# Learning what StrG asks of a small binder

The target is StrG, a bacterial enzyme of streptomycin biosynthesis.

Target sequence: MITVFRYDTSVYKFRDWAELVLGHQNLERINEKTLQNAKAPKNRVYQFITLMKNAFEADNDIRELFGQFVKNEVAIRIDFEPWLSIYPNFRVHEADQEATSPFHRDRDYLKERGSLKVWLPFTHVSKGGTLWVESEEGKKDYRPYEMKYGEALLFDSLNLEHGCFFNDSGSCRVSMDFIIRKNPMLV

Starting binder, a 65-residue minibinder: MLTEEQQESLEKALERFYDIFDAIYEQYPNYEIIDIFNLEDGTLYVLEDEDTGERTTVFVPKEDN

The predicted pose of the binder on its target:
Amino acid sequence: MITVFRYDTSVYKFRDWAELVLGHQNLERINEKTLQNAKAPKNRVYQFITLMKNAFEADNDIRELFGQFVKNEVAIRIDFEPWLSIYPNFRVHEADQEATSPFHRDRDYLKERGSLKVWLPFTHVSKGGTLWVESEEGKKDYRPYEMKYGEALLFDSLNLEHGCFFNDSGSCRVSMDFIIRKNPMLV
Amino acid sequence: MLTEEQQESLEKALERFYDIFDAIYEQYPNYEIIDIFNLEDGTLYVLEDEDTGERTTVFVPKEDN
């Protein structure tokens, strides 16, 4: 299953939140922001991710907004009550950089914790800067999902290989992804 | 713009981030961290051996604070 859907960014202002947290309004050029104590380019990206993760954990308003997003936008597109066992992962893929997340399927890492993934960019994504997903399990025919802020991808990340290539778009990607599964206590 | 309290919290989070990475690389010196998953009970780090391409995972539990 692979589905692209739209949501109202005037309600779910995830990009506004990320701009505030990262202190930078032009997320597509986040690679221009100077960070202290960045020893290597990869550490720079992980600092941005850590900023967003910690801000998310400390901010009740963004967590409530995220919970409403899952309830109102995700739950209506699946045939089970979504269970959020984790906070979202935040990702940064700077322009002209190799992917920091190689192609994989989530069952190789998450085992029974995996299920469906929602992936959504806070930035416009194109070319190598997209998420790439195979059309069917094992087919390895990776297809790009060029998307805008306000679009989200819902897909079987457990069984479908997905990843990123070199970001040749000339633009940085800032994005969020999270796992949706059945509550293990109810099934 | 972050408050002073928010900046202090961020600095502590970054220090802890580097400590975790240093500890992982000390135990897995020929590996690179290639992915991270935030789970309800901690963080799963995905590692890849730079020579063989073999992948493994390390789970770091949440602190009780």
């Amino acid at each position: 299953m692979i589905t692209v859907f739209r949501y109202d960014t005037s309600v779910y202002k995830f990009r506004d939140w990320a701009e505030l947290v990262l202190g930078h309004q032009n997320l597509e050029r986040i690679n221009e922001k100077t960070l202290q104590n960045a020893k290597a380019p990869k550490n720079r990206v992980y600092q941005f991710i850590t900023l967003m993760k910690n801000a998310f954990e400390a901010d009740n308003d963004i967590r409530e907004l995220f919970g409403q997003f899952v309830k109102n936008e995700v739950a209506i597109r699946i045939d089970f009550e979504p269970w959020l066992s984790i906070y979202p992962n935040f990702r940064v893929h700077e322009a002209d950089q190799e992917a920091t997340s190689p192609f994989h399927r989530d069952r190789d890492y998450l085992k029974e914790r995996g299920s469906l993934k929602v992936w959504l960019p806070f930035t416009h994504v194109s070319k190598g800067g997209t998420l790439w997903v195979e059309s069917e399990e094992g087919k390895k025919d990776y297809r790009p999902y060029e998307m805008k802020y306000g679009e989200a991808l819902l897909f079987d990340s457990l069984n479908l290989e997905h990843g990123c290539f070199f970001n040749d778009s000339g633009s940085c990607r800032v994005s969020m992804d999270f796992i949706i599964r059945k509550n293990p206590m109810l099934v | 713009m972050l408050t002073e309290e928010q900046q202090e919290s961020l600095e502590k989070a970054l220090e802890r981030f580097y400590d975790i990475f240093d500890a992982i690389y000390e135990q897995y010196p020929n590996y690179e961290i290639i992915d991270i998953f935030n789970l309800e009970d901690g963080t799963l780090y995905v590692l890849e051996d730079e020579d063989t391409g073999e992948r493994t995972t390390v789970f770091v539990p949440k602190e009780d604070n």

Every structure and binding outcome described here was computed by a structure prediction model; none was measured.

## 1. F17L

In the presence of F17L, on the binder's first helix, predicted binding to the target appeared enhanced, and the mutant became the incumbent. F17 had packed on the target's helical Y46, and L17 did the same with a smaller, still greasy side chain. Elsewhere, the binder's F37 lost its packing on L110. These contacts don't explain the gain.

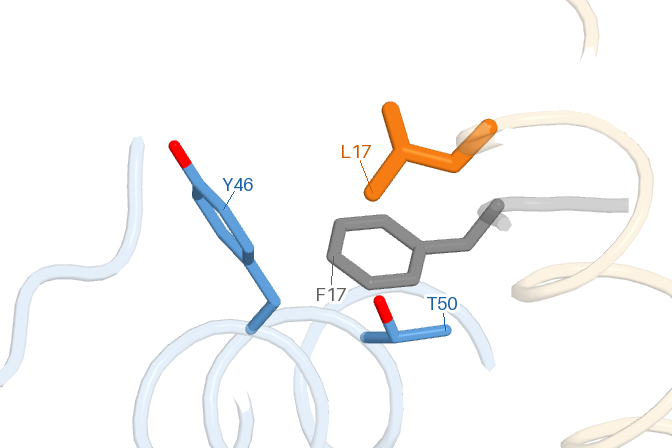
Close-up of F17L, with the old side chain in gray, the new one in orange and target residues Y46 and T50 in blue. Throughout, dashed lines are the polar contacts of just the one model drawn; the text goes by what most predictions agree on, which may be fewer bonds.

## 2. A13G + F37K + N38L + E40I

From what the model says, A13G + F37K + N38L + E40I likely diminished binding, so the incumbent stayed. A13G, on the helix, changed little. On the first strand, F37 had packed on target H104 and Y109; K37 kept Y109 and gained a salt bridge to D106, but sat near R91 and K117. L38 lost the asparagine side chain's H-bond to N89, and I40, in the loop that follows, lost a salt bridge to R181. Placing a positive charge near two others may have hurt, though the four mutations can't be separated.

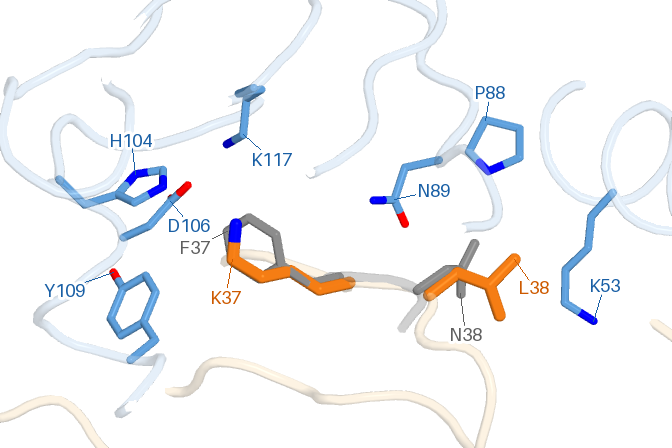
Close-up of F37K and N38L, with target residues K53, P88, N89, H104, D106, Y109 and K117.

## 3. L10S + Y18N

The L10S + Y18N variant was predicted to bind the target about as well as the incumbent, which was kept. Both positions are on the helix. L10 had packed on target T50 and L51, which S10 only grazed. Y18 had an H-bond to N43; N18 instead bonded to the backbone of K39 and packed against K39, A40 and P41. The new polar contacts at 18 may have offset the greasy ones lost at 10.

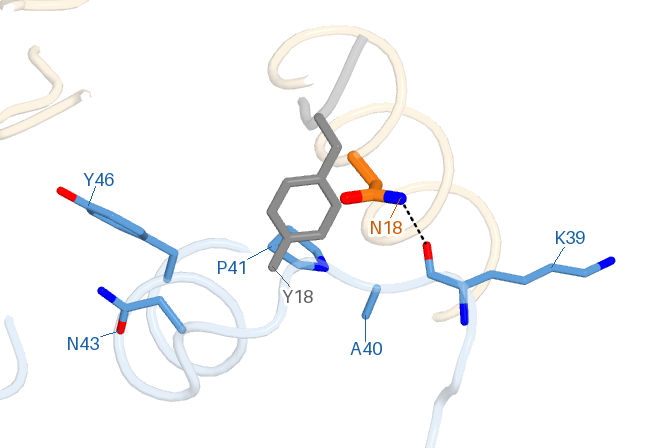
Close-up of Y18N, with target residues K39, A40, P41, N43 and Y46.

## 4. I33V

In the presence of I33V, at the start of the first strand, predicted binding appeared unaffected, and the incumbent stayed. I33 had only brushed the target's K42, and V33 had no lasting contact at all. Trimming a greasy side chain slightly, where it does so little, would be expected to matter little.

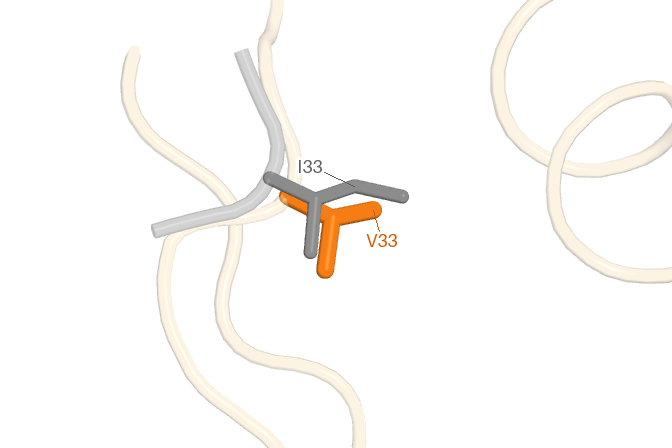
Close-up of I33V, with no target residue close enough to be drawn.

## 5. F21W + F37Q

From what the model says, F21W + F37Q likely diminished binding, and the incumbent was kept. On the helix, W21 packed on target Y46 just as F21 had, although nearby L17 lost its own hold there. On the strand, F37 had packed on H104 and Y109; Q37 gave that up for an H-bond to N89. Losing the aromatic ring at 37 is a plausible cause, but F21W came with it.

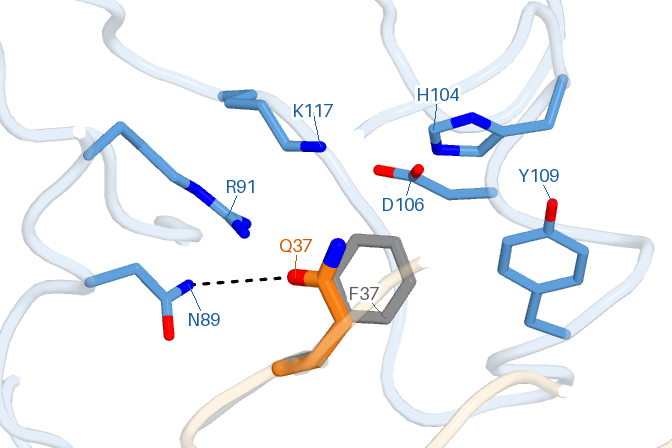
Close-up of F37Q, with target residues N89, R91, H104, D106, Y109 and K117.

## 6. L10M + F37Y

The L10M + F37Y variant was predicted to bind the target better, and it became the incumbent. M10 still packed on L51, trading T50 for Q47. Y37 kept its packing on Y109, added I86 and L110, and formed an H-bond to H104. Tyrosine keeps the ring and adds a polar hydroxyl, which may suit a surface that is part greasy and part polar. How much L10M contributed is unknown.

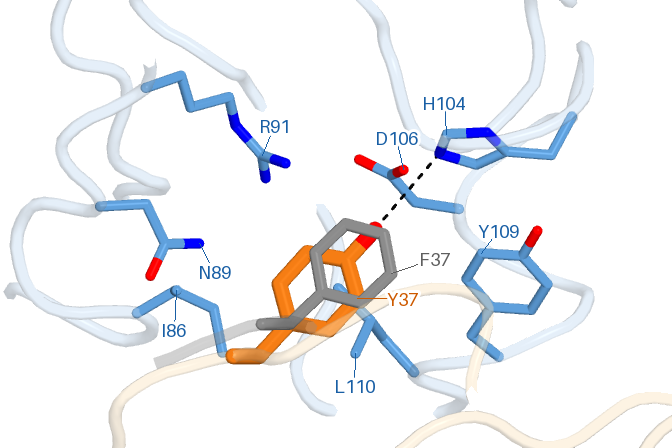
Close-up of F37Y, with target residues I86, N89, R91, H104, D106, Y109 and L110.

## 7. E5K + D35N

In the presence of E5K + D35N, predicted binding appeared greatly diminished, and the incumbent stayed. Residue 5, on the helix, had no steady contact before or after. On the strand, D35 had formed a salt bridge with the target's R91; N35 had H-bonds to R91 and H104 and packed on S101. The lost negative charge opposite R91 is the likelier culprit, though this mutant alone can't prove it.

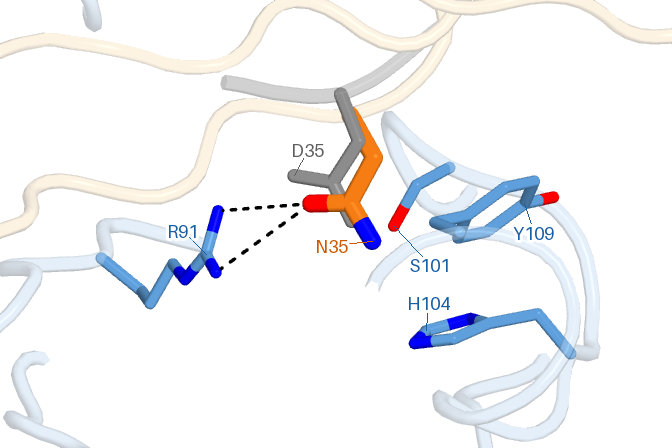
Close-up of D35N, with target residues R91, S101, H104 and Y109.

## 8. S9M + L17A + L44I + V46I

From what the model says, S9M + L17A + L44I + V46I likely diminished binding severely, so the incumbent was kept. The whole binder shifted on the target. On the helix, M9 gained packing on A58, while A17 packed on T50 but no longer reached Y46. On the second strand, I44 and I46 touched Y109 much as before, yet Y37 lost its packing there. Alanine may be too small to fill the space at 17, but the mutations weren't tested apart.

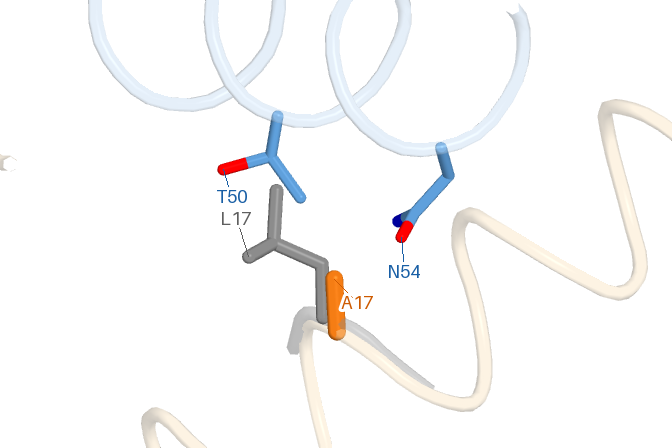
Close-up of L17A, the old binder laid onto the new pose, with target residues T50 and N54.

## 9. Q6V + K62R

The Q6V + K62R variant was predicted to bind the target far worse, and the incumbent stayed. Q6, on the helix, touched nothing, and neither did V6. K62, in the C-terminal loop, had also been idle, whereas R62 formed a salt bridge with target E57 and packed on Y87. Y18 lost its H-bond to N43 and Y37 its packing on I86, but the contacts don't account for so large a drop.

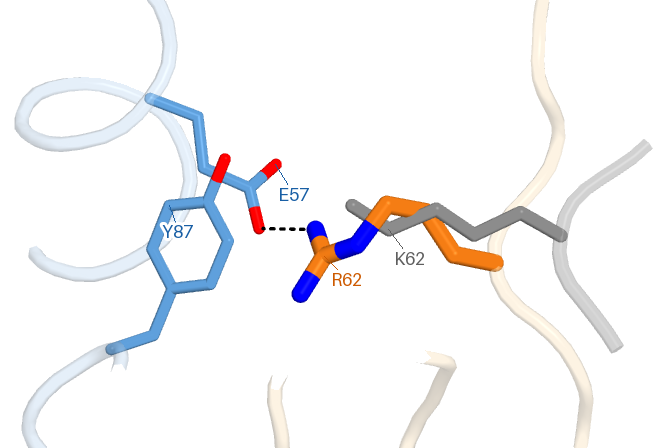
Close-up of K62R, with target residues E57 and Y87.

## 10. D35N

In the presence of D35N alone, predicted binding appeared greatly diminished, and the incumbent was kept. Once more the salt bridge to target R91 gave way to H-bonds with R91 and H104. With no other mutation present, the drop belongs to this one. Asparagine is nearly the same size as aspartate but uncharged, so the missing charge opposite R91 is the natural explanation, at least with isoleucine next door at 36.

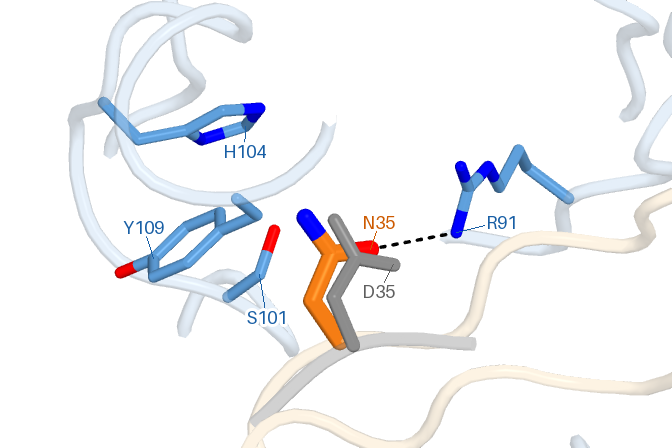
Close-up of D35N, with target residues R91, S101, H104 and Y109.

## 11. I33V + D35N + I36D + Y45W

From what the model says, I33V + D35N + I36D + Y45W likely enhanced binding, and this mutant became the incumbent. N35 had H-bonds to target R91, S101 and H104. I36 had offered only a backbone H-bond to N89; D36 added a salt bridge with R91 and H-bonds to Y46 and N89. V33 and, on the second strand, W45 both packed on Y46. D36 may have restored the negative charge that D35N removes, but the four mutations arrived together.

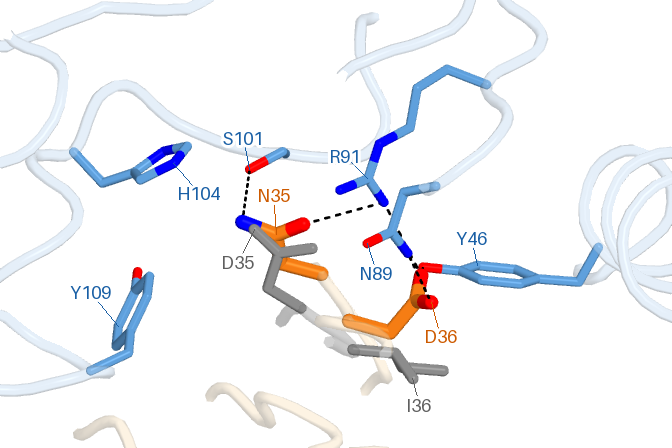
Close-up of D35N and I36D, with target residues Y46, N89, R91, S101, H104 and Y109.

## 12. L2F + M10Y + L39N + V46A

The L2F + M10Y + L39N + V46A variant was predicted to bind the target far worse, and the incumbent stayed. F2, near the N-terminus, still brushed V21 but not L20. On the helix, Y10 kept L51 but lost A55. On the strands, N39 no longer touched L110, while A46 still packed on Y109. Less greasy contact overall may have contributed, but such modest changes don't fully explain the size of the loss.

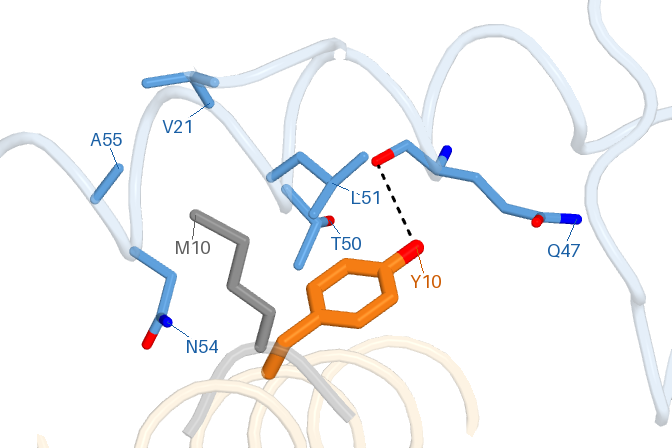
Close-up of M10Y, with target residues V21, Q47, T50, L51, N54 and A55.

## 13. K62R

In the presence of K62R, predicted binding appeared enhanced, and the mutant became the incumbent. K62 had only grazed the target's Y87; R62 packed on it and formed a salt bridge with E57. That opposite-charge pairing may explain the gain, which came despite D36 losing its H-bonds to N89. The same contacts appeared in the Q6V + K62R mutant, so they don't guarantee a benefit in every background.

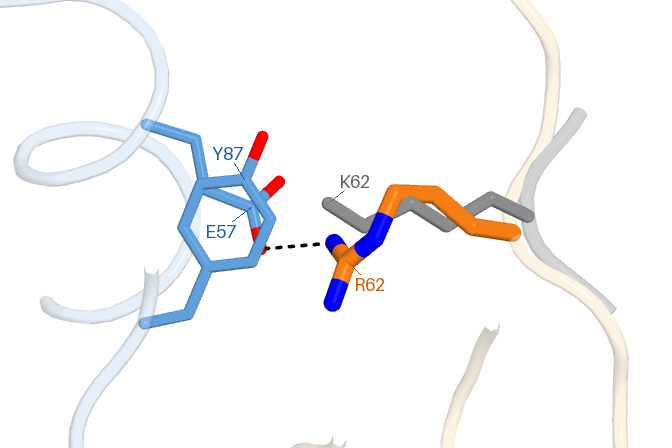
Close-up of K62R, with target residues E57 and Y87.

## 14. F21Y + E40R

From what the model says, F21Y + E40R likely diminished binding, so the incumbent was kept. On the helix, Y21 lost F21's packing on target Y46 but gained packing and an H-bond at T50. In the loop after the first strand, E40 had formed salt bridges with R113 and R181; R40 packed on W83 and S85 instead. Reversing the charge beside two target arginines is a likely reason, though F21Y may share the blame.

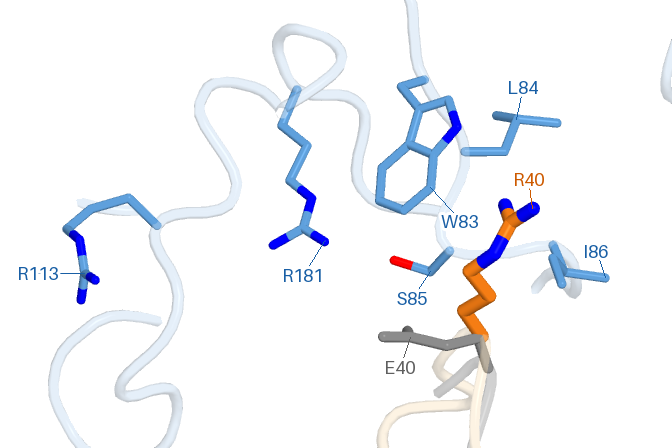
Close-up of E40R, with target residues W83, L84, S85, I86, R113 and R181.

## 15. Q6V + A13G

The Q6V + A13G variant was predicted to bind the target better, and it became the incumbent. Q6 had touched nothing; V6 now packed on A55, A58 and D59. Further along the helix, G13 only grazed N54, where A13 had packed. A greasy valine against two alanines is a reasonable source of the gain, although A13G was never tested alone. In the earlier Q6V mutant, V6 had made no such contact.

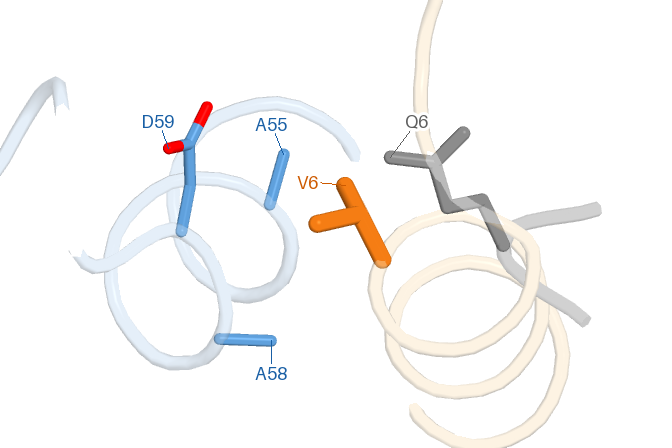
Close-up of Q6V, with target residues A55, A58 and D59.

## 16. L17K + N35D + D36E + Y37T

In the presence of L17K + N35D + D36E + Y37T, predicted binding appeared greatly diminished, and the incumbent stayed. The binder shifted. L17 had packed on target P41, Y46, Q47 and T50; K17 lost all four and sat near K53. D35 formed a salt bridge with R91, while E36 exchanged its own for one with K53. T37 lost Y37's contacts with D106, Y109 and L110. Swapping greasy and aromatic side chains for a charged and a small one probably hurt, but no single mutation can be blamed.

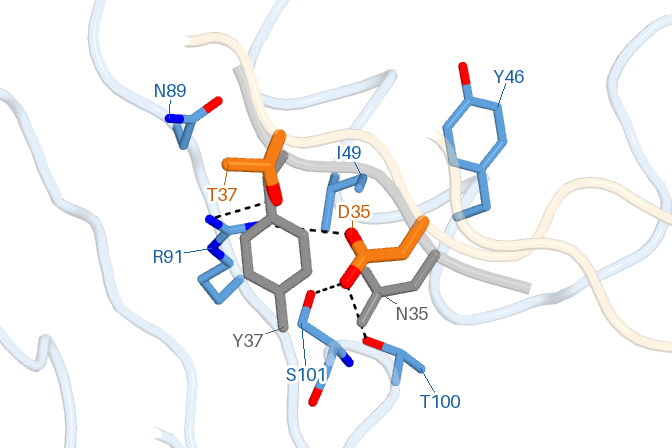
Close-up of N35D and Y37T, the old binder laid onto the new pose, with target residues Y46, I49, N89, R91, T100 and S101.

## 17. M1H + K12R

From what the model says, M1H + K12R likely had no effect on binding, and the incumbent was kept. H1 grazed target L20 just as M1 had, and residue 12, on the helix, had no steady contact either way. D19 lost a salt bridge with K39, apparently at little cost. Changes this far from the main contacts would be expected to be quiet.

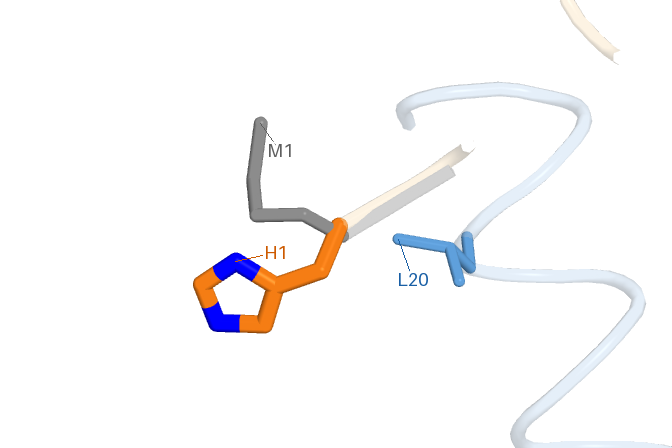
Close-up of M1H, with target residue L20.

## The final design

The best design was the Q6V + A13G mutant, carrying every mutation accepted before it. It was predicted to bind far better than the starting binder.

Final binder: MLTEEVQESMEKGLERLYDIFDAIYEQYPNYEVINDYNLEDGTLWVLEDEDTGERTTVFVPREDN

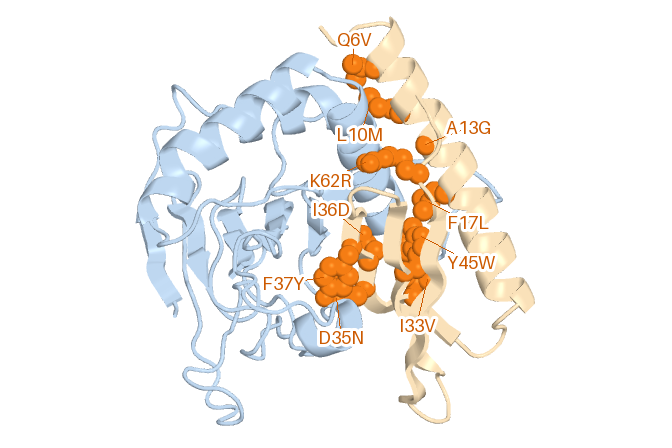
The whole final complex, target pale blue and binder pale orange, with the side chains that differ from the start as orange spheres.

## What this target wants from a binder

The predictions favor a greasy helix face against the target's helices. Leucine served best at 17, over Y46 and T50; alanine and lysine there appeared only in mutants that fared far worse, always in company. Valine at 6 can pack on A55 and A58, but its benefit depended on the background. Position 10 is less clear: methionine was in a favored mutant, yet serine was tolerated alongside Y18N.

On the first strand, R91 calls for a negative charge. Losing it at 35 was costly while 36 was isoleucine; asparagine at 35 with aspartate at 36 was favored. Position 37 wants tyrosine, which meets D106, Y109 and L110; lysine, glutamine and threonine all came in weaker mutants. N38 is best kept for its polar contacts with N89 and the backbone of P88, though its replacement was never isolated.

At the edges, arginine at 62 suits E57 and Y87, again depending on background. Avoid positive charge at 40, near R113 and R181, and be wary of it at 17 and 37. Positions 1 and 12 offer little to gain.